User: A lone tryptophan sits on a strand of the binding site in this target, the MD-2-related lipid-recognition domain-containing protein of Stomoxys calcitrans. I have a 68-residue helical minibinder for it.

Target: MQQLTIFKTLLIFLFVIQENSCRQLKMKQLECLTYDPEYAKFDLCELDTSLRNNPTLSIAIRLLTIPVTNINLRVEFGLLGSSPPIIVLNNSWDGCAFLKSRKSNKVFGRLYRYIAPYTNLNHSCPINHDVIIKNLTVAEGGSALAMLGGEFVAKVYAASDGKTRISIKVTSSY

Starting binder: MSEEERRRFFKRQVVRVYRTLMERARGNPEFRKILRRIARRVRERNLSGGELERVLRALLAMGEIILN

Co-folded model of the target and the binder:
């Protein structure tokens, strides 16, 4: 009984992987918003699509109120094409605690691996410098991300001192 | 396949994958919380077969990313 269920699950997994093995993840739209310009501004919010098969994302956040000693991050991940969108992730966590020990959150730790090579945010709070993401790409994501199919949106809200300061939204598709 | 047959098929697969992921996530309370929220949304919305397929794909992707 359990072997048959595992086998059926594996068949679905293999079918999904095979169907999407030739597709490339495309970041299509990038939106950076500040809710408090006296706290933070975006010096750069660029999605470079000049290479059709390898779009890159670059973000520069100028911090005007330093040091930053507390961060709440809320991540939403939604499947588009439905009304309303199907939200499959909506989680908040302590950004400073995560930066101090990346293993403290087994979900965000795995998601952060996609960003970590491209950012200077690689140390614990306090943050006394601009936050940079440079030329982030998920090319060669013929892995788990390829399974998603269709359009989806990821949105991150960063709050400090109990106020949402910025958000970053990326719309992608296959 | 009819829309009703498609809906039943993908809902069955979503339930199977959900159960498998919940078992594999015994040491990951954060992921179990995410999975329970997804399951609640599936129960509360009358999703089409296509929407259930999208949820299934999302569960498979999250399982691969978070548990591997």
């Amino acid at each position: 009984m359990q072997q048959l269920t595992i086998f059926k699950t594996l068949l679905i997994f293999l079918f999904v992987i095979q169907e999407n093995s030739c597709r490339q993840l495309k970041m299509k739209q990038l939106e950076c918003l500040t809710y408090d310009p006296e706290y933070a501004k975006f010096d750069l919010c660029e999605l470079d699509t000049s290479l059709r098969n390898n779009p890159t994302l670059s973000i520069a956040i100028r911090l005007l109120t330093i040091p930053v000693t507390n961060i709440n991050l809320r991540v939403e991940f939604g499947l588009l094409g439905s009304s309303p969108p199907i939200i499959v992730l909506n989680n908040s966590w302590d950004g400073c605690a995560f930066l101090k020990s990346r293993k403290s959150n087994k979900v965000f730790g795995r998601l952060y691996r996609y960003i970590a090579p491209y950012t200077n945010l690689n140390h614990s709070c306090p943050i006394n410098h601009d936050v940079i993401i440079k030329n982030l790409t998920v090319a060669e994501g013929g892995s788990a991300l390829a399974m998603l199919g269709g359009e989806f949106v990821a949105k991150v809200y960063a709050a400090s001192d109990g106020k949402t300061r910025i958000s970053i939204k990326v719309t992608s598709s296959y | 396949m009819s829309e009703e047959e498609r809906r039943r098929f993908f809902k069955r697969q979503v339930v199977r994958v959900y159960r498998t992921l919940m078992e594999r996530a015994r040491g990951n309370p954060e992921f179990r919380k995410i999975l329970r929220r997804i399951a609640r949304r599936v129960r509360e919305r009358n999703l089409s077969g296509g929407e259930l397929e999208r949820v299934l794909r999302a569960l498979l992707a999250m399982g691969e990313i978070i548990l591997n």

What is the evidence behind each step?

Reply: Every structure and binding effect is computed, not measured. Replaced residues belong to the binder and their partners to the target, and each step is compared with the working design, the best so far.

User: Lys11 has no steady target contact, and Met62 grazes Val88. What do Lys11 to Leu and Met62 to Leu do to binding?

Reply: Predicted binding strengthens, so both enter the working design. Their own contacts hardly change, but binder Glu30 gains a hydrogen bond to target Trp93, and binder Ile66 meets target Leu111. Neither replacement can be credited alone.

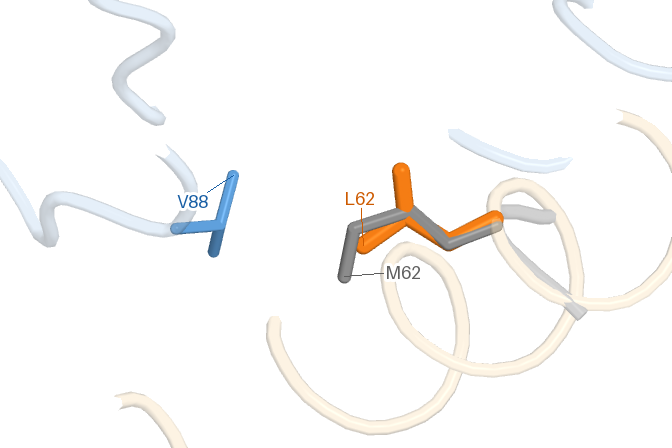
Met62 to Leu beside Val88, with the old side chain gray, the new orange and target residues blue. These views use one predicted model apiece and draw its polar contacts as dashes; the description keeps to bonds found in a majority of the models.

User: Arg54 lies against Leu79 and Gly150 and hydrogen-bonds to the backbone of Leu80, Gly149 and Glu151. Is Arg54 to Tyr better or worse?

Reply: Worse, by prediction, so arginine stays. Tyrosine contacts Leu79 and Gly81 but loses those bonds, probably because it cannot match arginine's several donors.

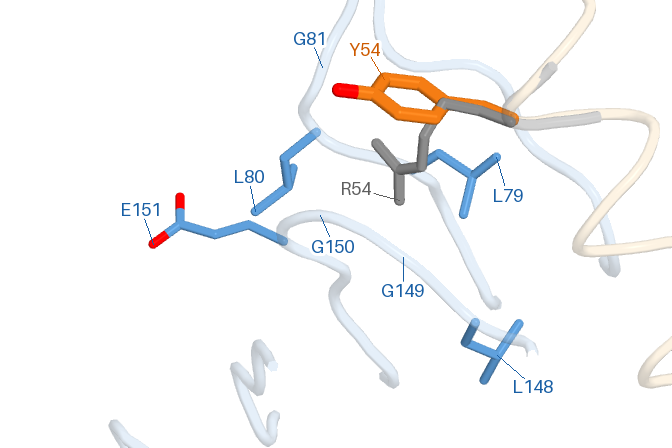
Arg54 to Tyr near Leu79, Gly81 and Glu151.

User: Ile65 touches Arg110, Tyr114 and Ala144, and its backbone hydrogen-bonds to Arg110. Does Ile65 to Tyr weaken binding?

Reply: Yes, predicted binding is far weaker, and isoleucine remains. The ring adds contacts with Leu111 and Leu145 but loses Arg110, suggesting that its bulk disturbs the fit against the target's helices.

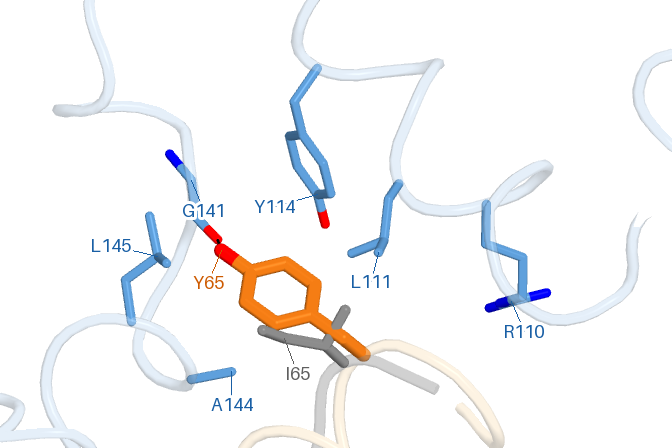
Ile65 to Tyr among Arg110, Leu111, Tyr114 and Leu145.

User: Val17 has no steady partner, while Ala58 rests on Leu79. Is the target held less tightly after Val17 to Ser and Ala58 to Leu?

Reply: Yes, less tightly in the model, so both are dropped. Leu58 reaches Phe77, Val88 and Leu148, while binder Val55 loses target Ile86. Leucine may crowd the interface, or serine, still without a partner, may unsettle the binder's first helix.

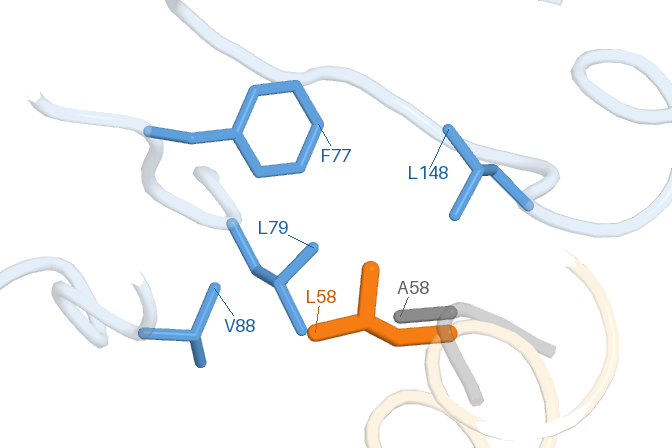
Ala58 to Leu among Phe77, Leu79, Val88 and Leu148.

User: Arg41 lies against Ile87 and hydrogen-bonds to its backbone, and Val55 contacts Ile86. Do Arg41 to Asn and Val55 to Asn give a firmer hold?

Reply: No, the computed hold is much looser, and neither is kept. Asn41 touches Ile86 but loses the backbone bond, and Asn55 only skims Leu79 and Ile86. Shorter reach at 41 and polarity at 55 could each contribute.

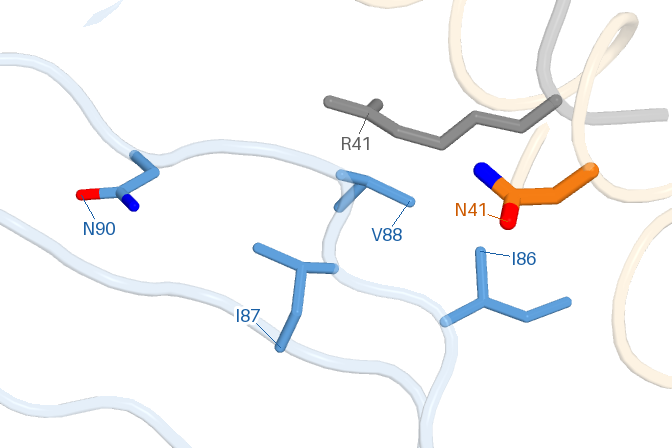
Arg41 to Asn near Ile86 and Ile87.

User: Ile66 sits against Val107 and Leu111. How does Ile66 to Gln affect binding?

Reply: Predicted binding weakens sharply, so isoleucine stays. The complex is too uncertain to read new contacts from, but a polar amide probably suits this hydrophobic patch poorly.

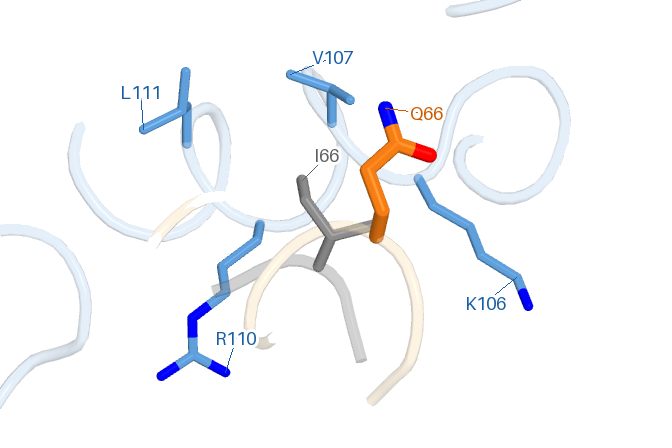
Ile66 to Gln near Val107 and Leu111.

User: Arg16 is near the like-charged Lys8, and Glu30 touches Val107 and hydrogen-bonds to Trp93. Tell me whether Arg16 to Ala with Glu30 to Asp is better or worse.

Reply: Neither; predicted binding is about equal, and the working design stands. Ala16 has no steady partner, and Asp30 loses Trp93, merely brushing Asn105, Lys106 and Val107. That bond may matter little, or relieving repulsion may offset its loss.

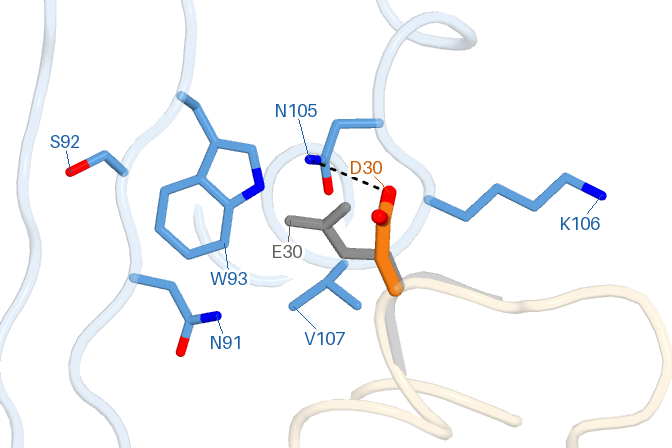
Glu30 to Asp near Trp93, Asn105, Lys106 and Val107.

User: Back at Ile65, against Arg110, Tyr114 and Ala144, does Ile65 to Phe make a weaker binder?

Reply: Yes, weaker in the prediction, so it is discarded. Phenylalanine keeps those contacts, including the Arg110 bond, and adds Leu111. Both rings fare worse than isoleucine, suggesting limited room, and tyrosine's extra hydroxyl may explain its larger penalty.

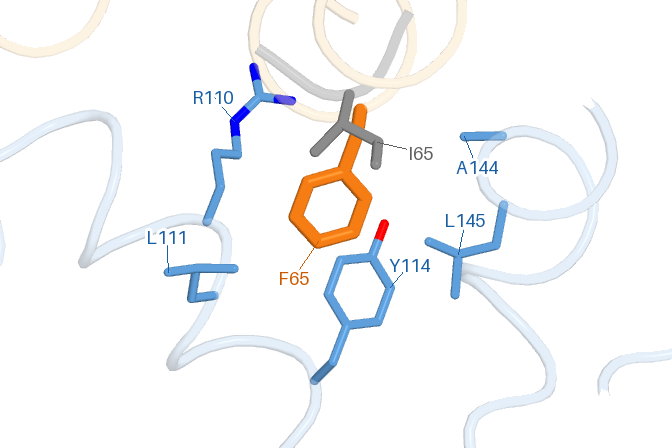
Ile65 to Phe among Arg110, Leu111, Tyr114 and Ala144.

User: Leu56 touches Ile12. Will Leu56 to Tyr loosen binding?

Reply: No, it is expected to tighten binding and joins the working design. Tyrosine has no steady target partner, so the contacts do not explain the gain.

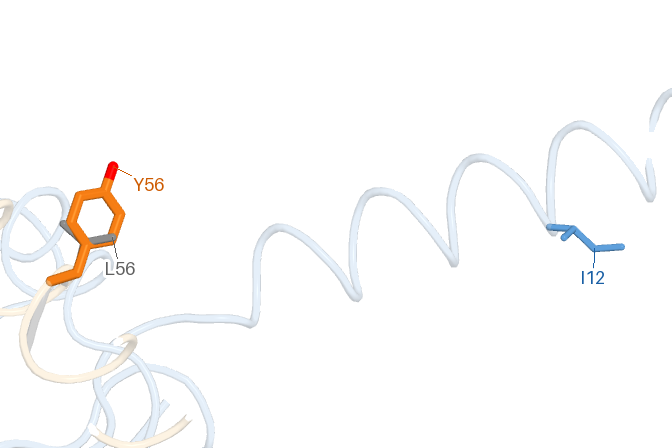
Leu56 to Tyr with target Ile12.

User: Glu51 contacts Ser82 and Ile86, hydrogen-bonding to the serine. Does Glu51 to Val leave the target more firmly bound?

Reply: No, less firmly as modelled, so glutamate stays. Valine touches both residues but cannot make that hydrogen bond, a likely cause of the decline.

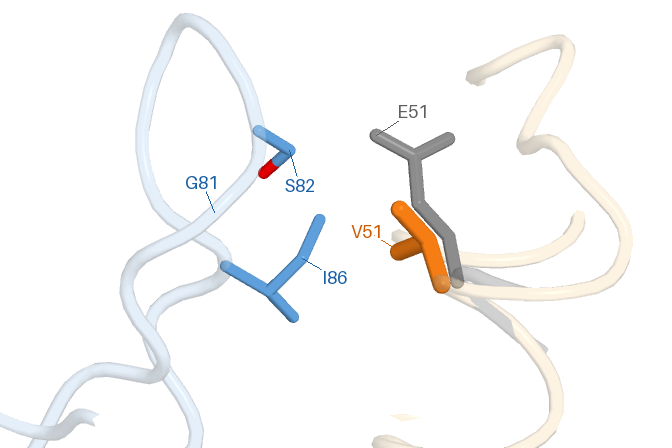
Glu51 to Val beside Ser82 and Ile86.

User: Glu30 hydrogen-bonds to Trp93, and Arg41 to the Ile87 backbone. What follows from Glu30 to Gln with Arg41 to Glu?

Reply: Predicted binding weakens, and both are set aside. Each new residue only grazes the target, and both bonds disappear. Glutamate cannot donate a hydrogen bond to a backbone carbonyl, which may matter, though the two effects are not separated.

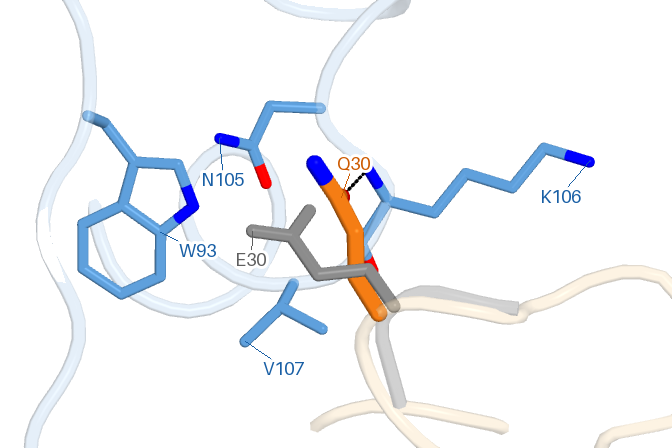
Glu30 to Gln near Trp93 and Val107.

User: Arg41 still bonds to Ile87, and Leu47, in a loop, brushes Ile86. Are Arg41 to Gln and Leu47 to Phe better or worse together?

Reply: Better, by prediction, and both carry forward. Glutamine preserves the backbone bond, phenylalanine settles against Ile86, and binder Arg37 gains a hydrogen bond to target Asn91. Fuller cover of this strand may help, though neither replacement is tested alone.

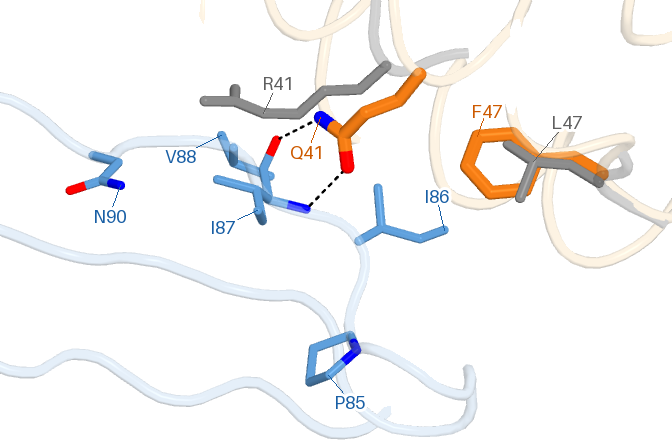
Arg41 to Gln and Leu47 to Phe along Ile86 and Ile87.

User: Gln41 now holds the Ile87 backbone, and Ala58 lightly touches Leu79, Val88 and Leu148. Do Gln41 to Leu and Ala58 to Tyr weaken binding?

Reply: Yes, computed binding is weaker, so neither stays. Leu41 loses the hydrogen bond, while Tyr58 presses against Phe77, Val88 and Leu148. Both enlargements at 58 accompany a decline, hinting at crowding, but each comes with another replacement.

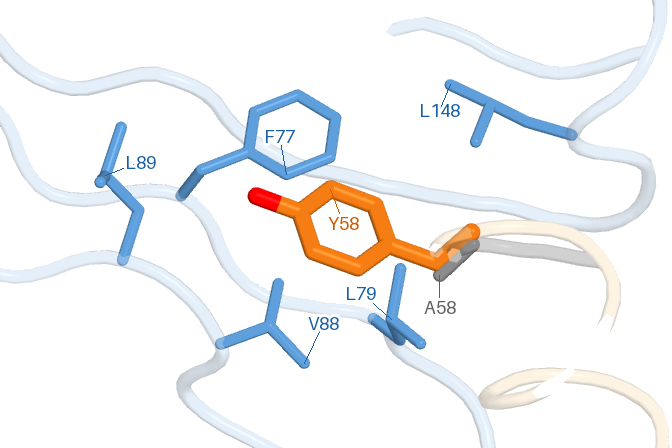
Ala58 to Tyr among Phe77, Val88 and Leu148.

User: Asn28 touches Lys106, and Arg54 bonds to the backbone of Leu80, Gly149 and Glu151. Is binding less tight after Asn28 to Gln and Arg54 to Ile?

Reply: Yes, it is predicted to loosen, and the working design is unchanged. Gln28 keeps Lys106, while Ile54 contacts Leu79 and Gly81 without hydrogen bonds. The resemblance to Tyr54 points toward the lost arginine.

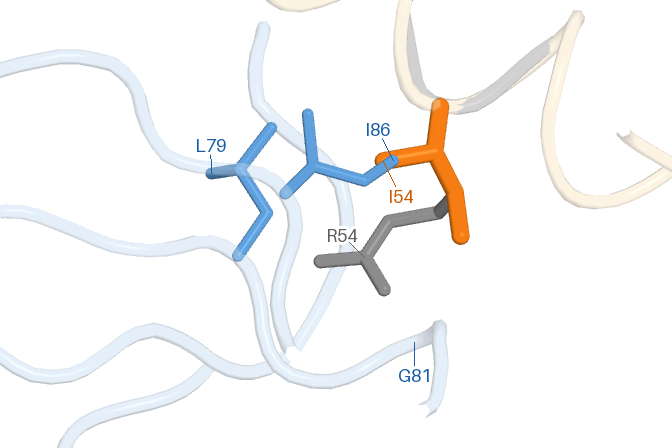
Arg54 to Ile near Leu79 and Gly81, with the old binder laid onto the new pose.

User: Leu62 now rests on Val88. Does Leu62 to Asn make the hold firmer?

Reply: No, the modelled hold is far weaker, so leucine remains. Asparagine scarcely reaches Val88. Methionine also touched it only lightly, so the likelier problem is a polar group in hydrophobic surroundings.

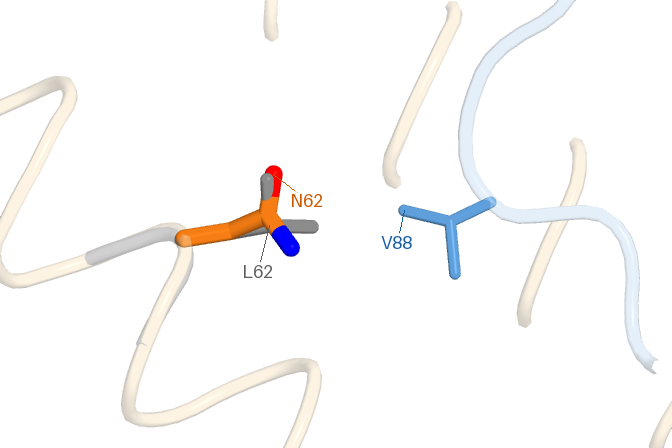
Leu62 to Asn beside Val88, with the old binder laid onto the new pose.

User: Phe31 grazes Val107, and Ile65 contacts Arg110, Tyr114 and Ala144. What is the effect of Phe31 to Trp with Ile65 to Glu?

Reply: Predicted binding weakens, and both are dropped. Trp31 meets Val107 and Arg110, and Glu65 forms a salt bridge with Arg110 but leaves Tyr114 and Ala144. The charge pair may not repay the lost hydrophobic contact, though tryptophan could share responsibility.

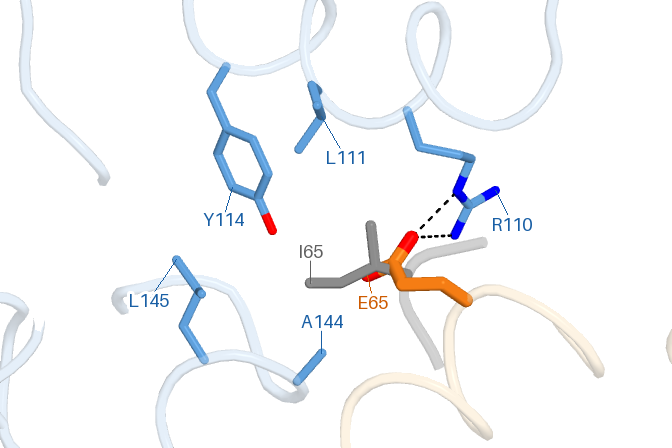
Ile65 to Glu near Arg110, Tyr114 and Ala144.

User: Which design comes out best, and what does this target want?

Reply: The best carries Leu11, Gln41, Phe47, Tyr56 and Leu62. It is predicted to bind far better than the start, with a confidently modelled interface.

Final binder: MSEEERRRFFLRQVVRVYRTLMERARGNPEFRKILRRIARQVRERNFSGGELERVYRALLALGEIILN

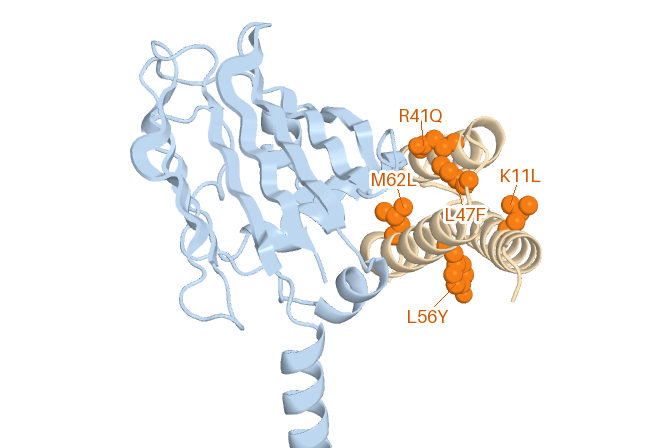
The final complex, target pale blue and binder pale orange, with changed side chains as orange spheres.

The predictions favor aliphatic binder residues on the target's hydrophobic patches: Leu62 on Val88, Ile65 against Tyr114 and Ala144, and Ile66 on Val107 and Leu111. Around these, they favor hydrogen bonds from binder Arg54 to the target backbone and from binder Glu51 to target Ser82. Evidence from paired replacements more tentatively supports a long donor at binder position 41, Phe47 and Val55 over target Ile86, and a small residue at 58. Tyr56 helps for reasons the contacts leave open.

The predictions disfavor polar amides at binder positions 62 and 66, rings at 65, and trading the hydrogen bonds at 51 or 54 for hydrophobic contact.